Nanobody design against a beta-barrel assembly-enhancing protease

Target, the beta-barrel assembly-enhancing protease from Methanocorpusculaceae (possibly a single domain): MSRKPRVANPSDPVLWCKEAAGLMARGDEKGAVFCYQESIKLRPGIPDVWYNLALLFEKTGESKEALAAHITAGKMFPGDHRFPAERARLLAGSGKYTEAAAAVSEALAIAPHSSVLLANKAGYLIFAGNPNEALQSAELALAIEPGCSLAFLHKAHAQAALGDAAKANDTLQTGLSSVPDDCRLLKLLANLRIRSGEYEEGLASIEKVLLLTPEDAESWSLKGAASAYLGRKEDAISAFEQAMKLDPREKSYRQNRDAVRKG

Starting nanobody and first template, numbered sequentially along the chain: QVQLVESGGGLVQAGGSLRLSCAASGSIFNIVIIGWYRQAPGKERELVAAIIIREDIIYYADSVKGRFTISRDNAKNTVYLQMNSLKPEDTAVYYCAAYDRKLKKDYWGQGTQVTVSS

A model of the two together, with the target as the first chain:
Amino acid sequence: MSRKPRVANPSDPVLWCKEAAGLMARGDEKGAVFCYQESIKLRPGIPDVWYNLALLFEKTGESKEALAAHITAGKMFPGDHRFPAERARLLAGSGKYTEAAAAVSEALAIAPHSSVLLANKAGYLIFAGNPNEALQSAELALAIEPGCSLAFLHKAHAQAALGDAAKANDTLQTGLSSVPDDCRLLKLLANLRIRSGEYEEGLASIEKVLLLTPEDAESWSLKGAASAYLGRKEDAISAFEQAMKLDPREKSYRQNRDAVRKG
Amino acid sequence: QVQLVESGGGLVQAGGSLRLSCAASGSIFNIVIIGWYRQAPGKERELVAAIIIREDIIYYADSVKGRFTISRDNAKNTVYLQMNSLKPEDTAVYYCAAYDRKLKKDYWGQGTQVTVSS
């Protein structure tokens, strides 16, 4: 039986929080959870304790407990936008994008001009299948923070989903003039170019991505696809084999490599 | 340093119209968004319509699209919300809100009540 953490005054919630922080620094997450829970029993009205407890639950893989902590804290601290915002992020992480969009809208009711929240909402709306609303949210985020790369990303995703590939391309190039090395913008640009049959341009974009993030299996697969369409058989096989090495569980990389070999 | 004053709310029958006004005063050159939000009883505040001033881009919530029109009179520093074909669901307190990007500050009006009876 592992020892329970102790503090000099067990009736003092501040001492429990200090012990929790020390245990986190030492890698004892279970001990830190216990200490934060003891602090909450004594004084439940400290928002940062709830926030830190929920992060610990997430770090230890206890996603249901993290979600429950953010829900409870959100009810106790209705003026703190962090709790509905974190709930939205957790919901999106489990694929519940409609619920994530609703949760981040609760956060926006508290902090309506947050570029971060508006950009996140745009992303949730794209994956929920609502590109018109996503475009609105991304545009508001960019009006607040013109260099918000995440807002550029989701604006371009929304434009592409609405059939405006040319506008999406322009949006991505504008975002890259502000944040030239943003791999997410470069990767989406490459994808759009390859989908539109602009294989040389897409290849150039994806090669920039691979210089920055050489361990991204999906980007190697995009390079493979572009090379295959250009008739560069050996380059395509090599790129798909890199994707297979990086993510062997994804069967499409092998299937695509084999297809190039036969053709 | 920005003050927003709403007017034009009231009681109206379903199918009727109202025009809300938001008069802005003070240092408005750094305002990048101005718009209308509403909060119905027991519901969250939601965006109704907004103008992104730099691009002159206008956005509407889907629930009001085609019925509401946001517009701006630069000479009077006033933003309007023309609300046509009003429904009982439009009953809410309507707030004018603006964002100053330089100061990173929100400005809110006091709100004006709109009540739509069936």

All structures and binding outcomes here are computer predictions, not measurements.

Trial 1. I33→V/Y59→D/D106→N is a poorer predicted binder than the template, and the model cannot place it reliably. In the template, I33 of CDR1 rests against the target's L140, A143 and I144, Y59 of CDR2 touches Q136 and hydrogen-bonds to E139, and D106 of CDR3 hydrogen-bonds to H113. Valine offers less nonpolar surface, and aspartate at 59 may repel E139, but the effects cannot be separated.

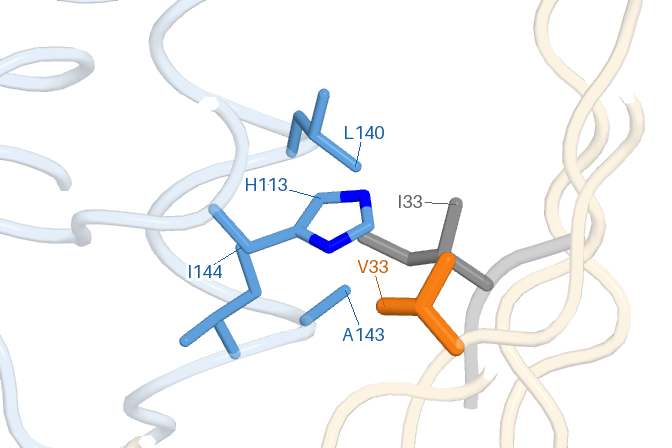
I33→V near the target's L140, A143 and I144, with the old side chain in gray, the new one in orange and target residues in blue. The close-ups each come from a single predicted structure, whose polar contacts are dashed; the text goes by what most predictions agree on, which may be fewer bonds.

Trial 2. R101→N/D106→Q comes out behind in the prediction, with no dependable binding mode. The template's R101, in CDR3, hydrogen-bonds to the backbone of target A143 and lies along I144 and P146. Asparagine may be too short to do both, although the glutamine that replaces D106 beside target H113 could equally be responsible.

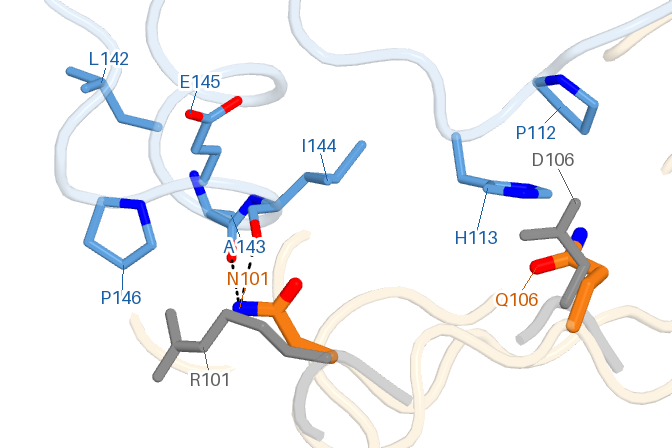
R101→N/D106→Q with the target's H113, A143, I144 and P146.

Trial 3. I33→Y/R101→W/D106→S is predicted to impair binding, and the variant's position on the target is uncertain. Large aromatic rings replace both binder side chains that flank target A143 and I144, which could crowd this patch. The serine's effect near target H113 cannot be read from this combination.

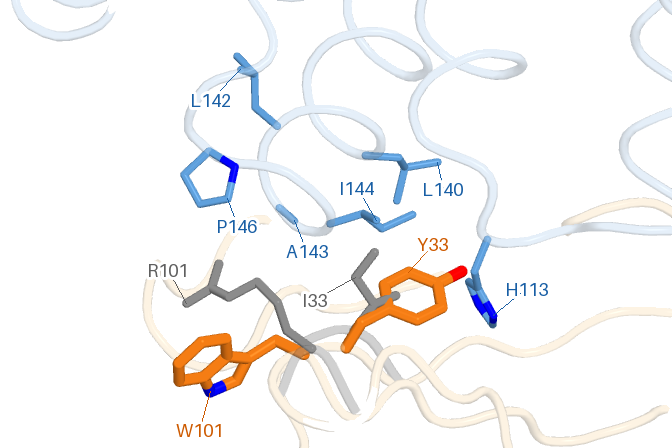
I33→Y/R101→W laid onto the template's pose, near the target's L140, A143, I144 and P146.

Trial 4. V32→T/I52→T/A98→S is a predicted loss, again without a trustworthy complex. V32 in CDR1 only grazes target A143, and A98 in CDR3 only grazes H113, whereas I52 in CDR2 sits against E139, L140 and A143. Putting a smaller, polar threonine on that largely nonpolar surface is the likeliest cause, though it is not tested alone.

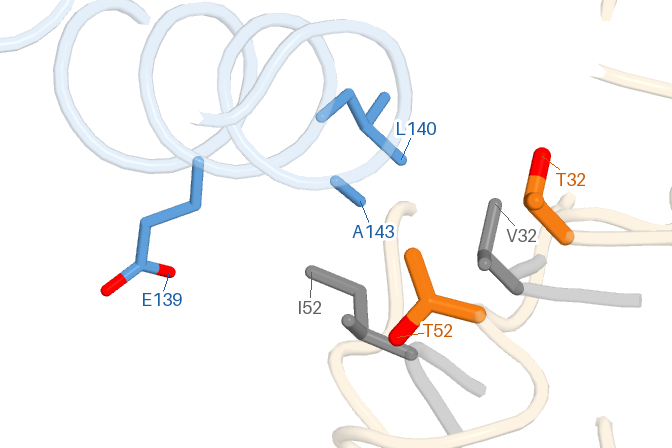
V32→T/I52→T with the target's E139, L140 and A143.

Trial 5. D106→S is predicted to improve binding by a wide margin, and the variant becomes the template. Serine keeps the hydrogen bond to target H113 while giving up the aspartate's broader contact with that residue. A small, neutral hydroxyl may supply the bond without the cost of partly burying a charge. Since the edit helps on its own, the loss in trial 3 probably arises from the aromatic residues.

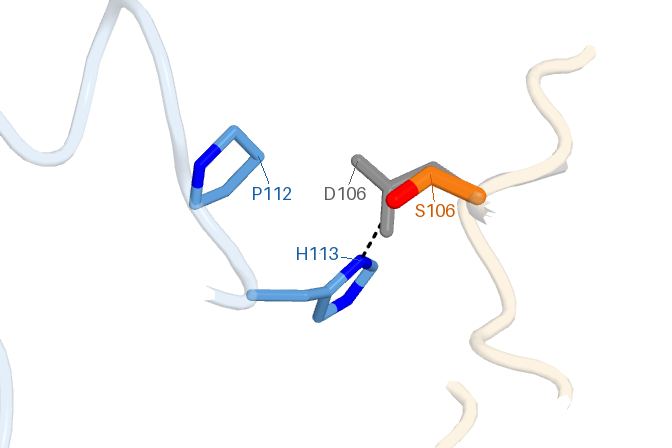
D106→S beside the target's P112 and H113.

Trial 6. Y59→Q/R101→V is a better predicted binder and is carried forward as the template. In the trial 5 design, Y59 leans on target Q136 and L140 without hydrogen-bonding to E139. Glutamine stays against Q136 and hydrogen-bonds to its backbone and to E139, as suits a flexible amide that can both donate and accept. V101 loses the arginine's bond to target A143 and its contact with P146, and only brushes A143 and I144. The contacts point to Q59 as the source of the gain, but neither edit is isolated.

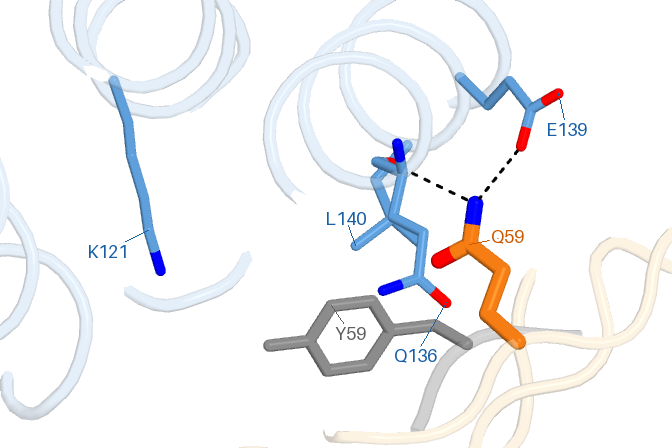
Y59→Q among the target's Q136, E139 and L140.

Trial 7. I57→K/Q59→Y/S106→E is computed to be unfavorable, so the template stays. In CDR2, K57 turns a simple contact with target E139 into a salt bridge, though it also approaches the like-charged K155. Tyrosine at 59 rests on target Q136 and L140 but forfeits the glutamine's hydrogen bonds. E106 still bonds to target H113 and presses against it and P112. Elsewhere, binder I33 loses target L140, and binder D62 meets target E133. Giving up Q59 and the small, neutral S106 plausibly outweighs the salt bridge.

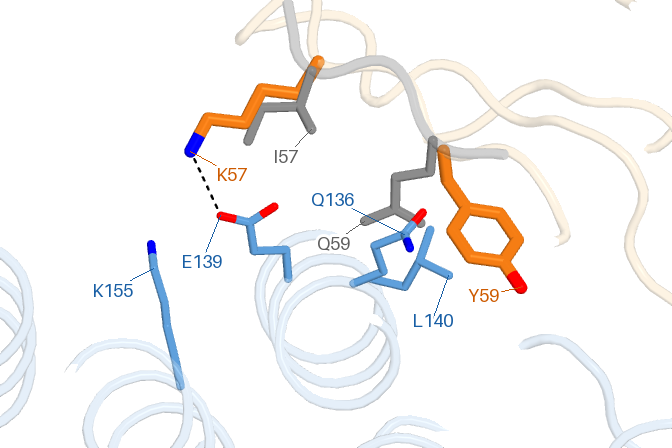
I57→K/Q59→Y with the target's Q136, E139, L140 and K155.

Trial 8. I52→A/Y99→F/S106→R falls far behind in the prediction, and no reliable pose emerges. Alanine removes most of the side chain that covers target E139, L140 and A143. Phenylalanine keeps the ring of CDR3's Y99, which lies against target H113 and I144, but lacks its hydroxyl. Arginine puts a long, charged group where serine bonds to H113. Any of these could contribute.

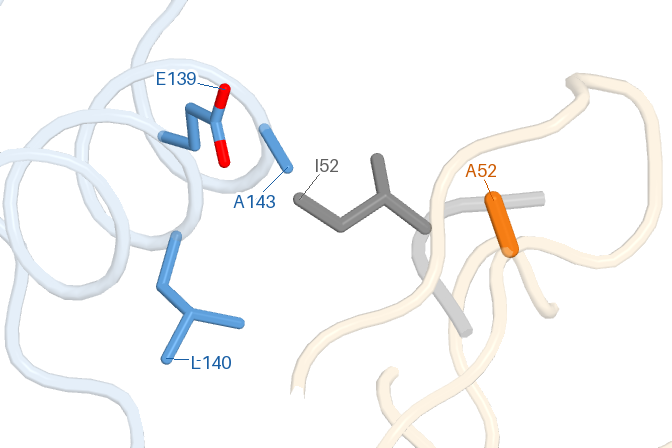
I52→A laid onto the template's pose, facing the target's E139, L140 and A143.

Trial 9. I52→L/I57→K/V101→R comes out ahead in the prediction and becomes the template. Leucine covers target E139, L140 and A143 as isoleucine does, preserving the nonpolar contact. K57 again forms a salt bridge with target E139 near K155, this time with Q59 and S106 in place. The restored R101 regains the hydrogen bond to the backbone of target A143 and the contact with I144 and P146. The added polar interactions could explain the gain, but no single edit can be credited.

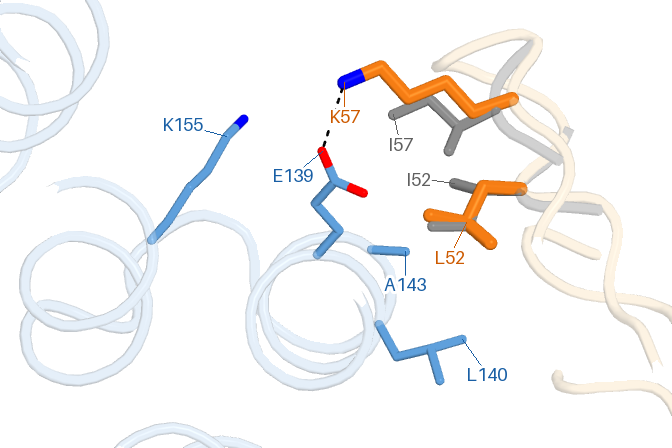
I52→L/I57→K with the target's E139, L140, A143 and K155.

Trial 10. L52→V/R101→I gives a poorer predicted binder, and neither edit is kept. The shorter valine loses target E139 and only skims L140 and A143. Isoleucine at 101 still meets target P146, but it loses I144 and has no side-chain donor for the backbone of A143. Both changes thin the contact with the same helical stretch, suggesting that nonpolar character is not enough without sufficient reach.

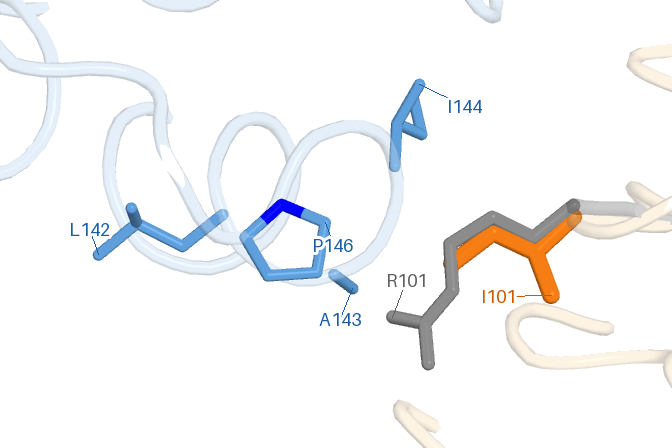
R101→I near the target's A143, I144 and P146.

Trial 11. V32→W is a large predicted loss. Where valine just brushes target A143, tryptophan lies against P146, and other contacts rearrange. Binder R101 trades its backbone hydrogen bond with target A143 for one with I144 and gains a salt bridge to E145, while binder Q59 loses its bond to target E139 and its contact with L140. The bulky ring seems to shift the nanobody out of a better arrangement, and the new contacts do not compensate.

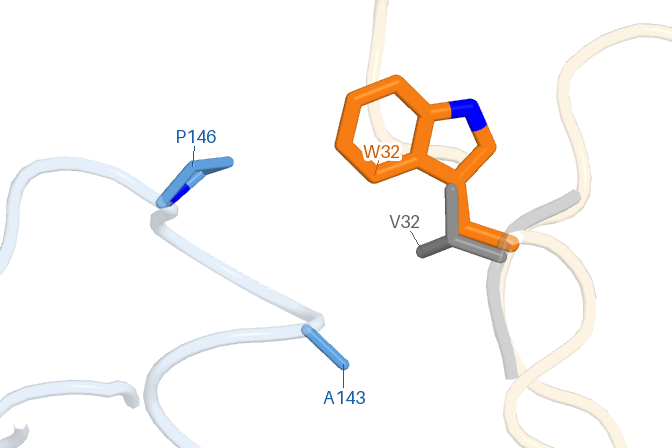
V32→W beside the target's A143 and P146.

Trial 12. L52→Y/Y99→F/S106→Q is computed to be strongly unfavorable, leaving no credible placement on the target. Tyrosine may be too large for the space leucine fills against target E139, L140 and A143, and glutamine may be too long to reproduce serine's bond to H113. As in trial 8, Y99→F comes with edits at 52 and 106, so the value of the Y99 hydroxyl remains unknown.

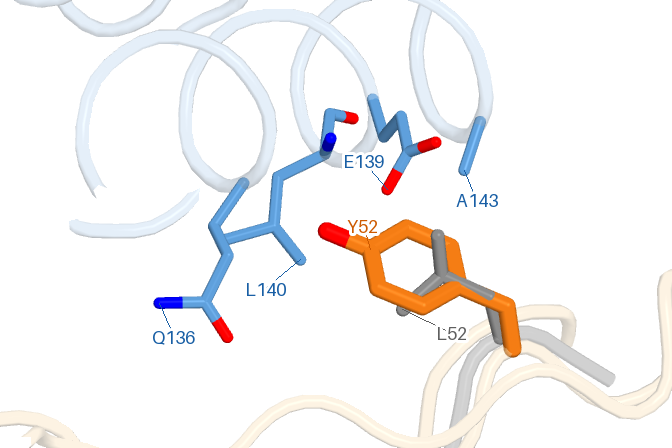
L52→Y laid onto the template's pose, near the target's Q136, E139, L140 and A143.

Trial 13. A98→N leaves predicted binding about the same, and the template keeps its alanine. Asparagine, like alanine, makes only glancing contact with target H113. Framework residue Y37 gains a hydrogen bond to H113, with no clear benefit. Position 98 appears peripheral enough to accept this modest polar substitution.

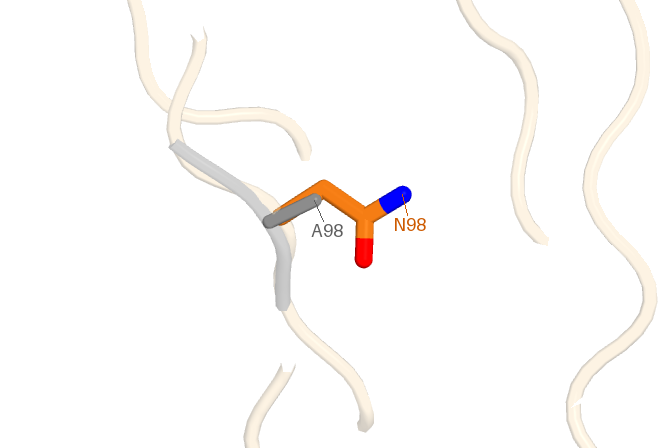
A98→N, with no target residue close enough to be drawn.

Trial 14. L52→N is predicted to impair binding severely, and the model finds no convincing complex. Asparagine is close to leucine in size, but it presents a polar amide to the nonpolar side chains of target L140 and A143. As a single edit, it shows that position 52 matters in its own right, probably through hydrophobic contact.

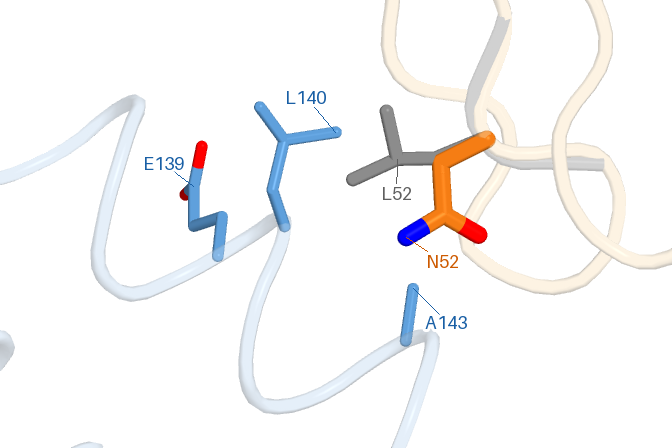
L52→N laid onto the template's pose, with the target's E139, L140 and A143.

Trial 15. L52→R makes a much poorer predicted binder, whose pose is unresolved. Arginine might seem a good partner for target E139, but the leucine it replaces also covers L140 and A143, and binder K57 already pairs with that glutamate. A long, charged side chain probably fits poorly on this nonpolar patch.

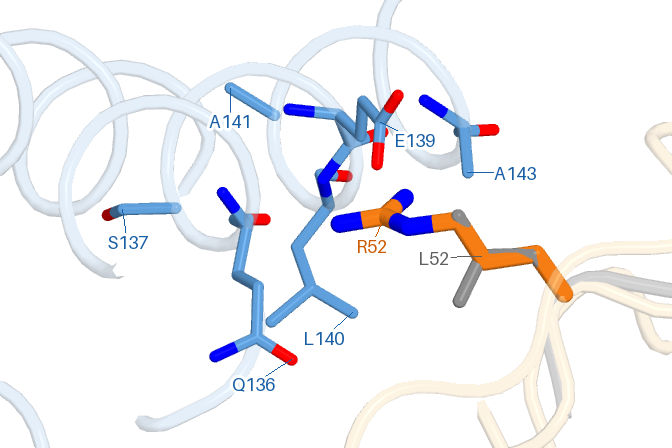
L52→R laid onto the template's pose, near the target's Q136, E139, L140 and A143.

Trial 16. L52→N/R101→K/S106→A comes out far behind in the prediction, without a reliable pose. Lysine retains the charge at 101 but may not match arginine's bond to the backbone of target A143, and alanine lacks the hydroxyl that bonds to H113. L52→N already causes a large loss alone, so this trial says little about the other edits.

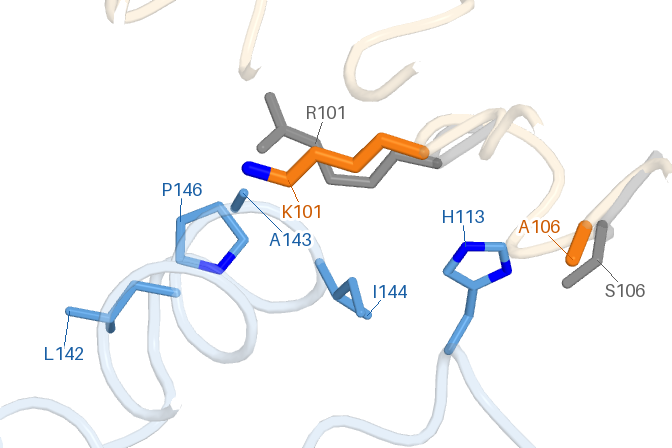
R101→K/S106→A laid onto the template's pose, with the target's H113, A143, I144 and P146.

Trial 17. S106→K brings a large predicted loss, and the variant cannot be placed with any certainty. A long, positively charged side chain replaces the hydroxyl that bonds to target H113. Together with serine's advantage over aspartate, this suggests that the site beside target P112 and H113 prefers a small, uncharged hydrogen-bonding group, though size and charge are not separated.

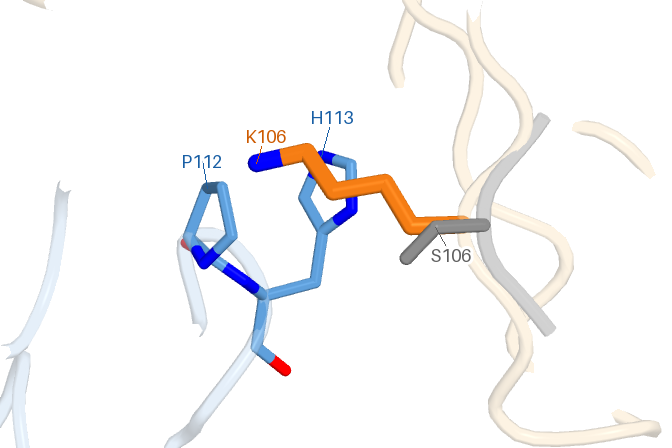
S106→K laid onto the template's pose, beside the target's P112 and H113.

The best design overall is the template from trial 9, which differs from the start by I52→L/I57→K/Y59→Q/D106→S. It is a far better predicted binder than the starting nanobody, and its interface is modelled with confidence.

Final sequence: QVQLVESGGGLVQAGGSLRLSCAASGSIFNIVIIGWYRQAPGKERELVAAILIREDKIQYADSVKGRFTISRDNAKNTVYLQMNSLKPEDTAVYYCAAYDRKLKKSYWGQGTQVTVSS

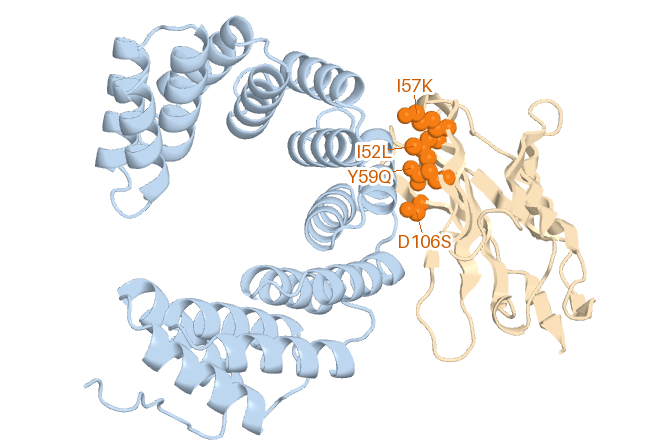
The whole final complex, with the target in pale blue, the binder in pale orange and the side chains that differ from the start as orange spheres.

The predictions favor a binder that covers the target's helical patch of L140, A143 and I144 with medium-sized aliphatic side chains: isoleucine at 33, and leucine or isoleucine at 52. Around that patch, the favored design supplies polar partners. Q59 hydrogen-bonds to target E139 and the backbone of Q136, K57 forms a salt bridge with E139, and R101 bonds to the backbone of A143 while lying along I144 and P146. These choices are supported only by combined edits, and an improved design also carries valine at 101.

At the target's P112–H113 loop, the clearest preference is a small, neutral serine at binder position 106, bonded to H113. The binder's aromatic residues surround it, with Y99 against target H113 and I144, and framework Y37 and W108 against P112.

The predictions argue against asparagine or arginine at 52, tryptophan at 32, and lysine or a return to aspartate at 106. Smaller or aromatic residues at 52 also fare poorly, though only alongside other edits. A new contact is worth little if it displaces the fit along the target's Q136 to I144 stretch.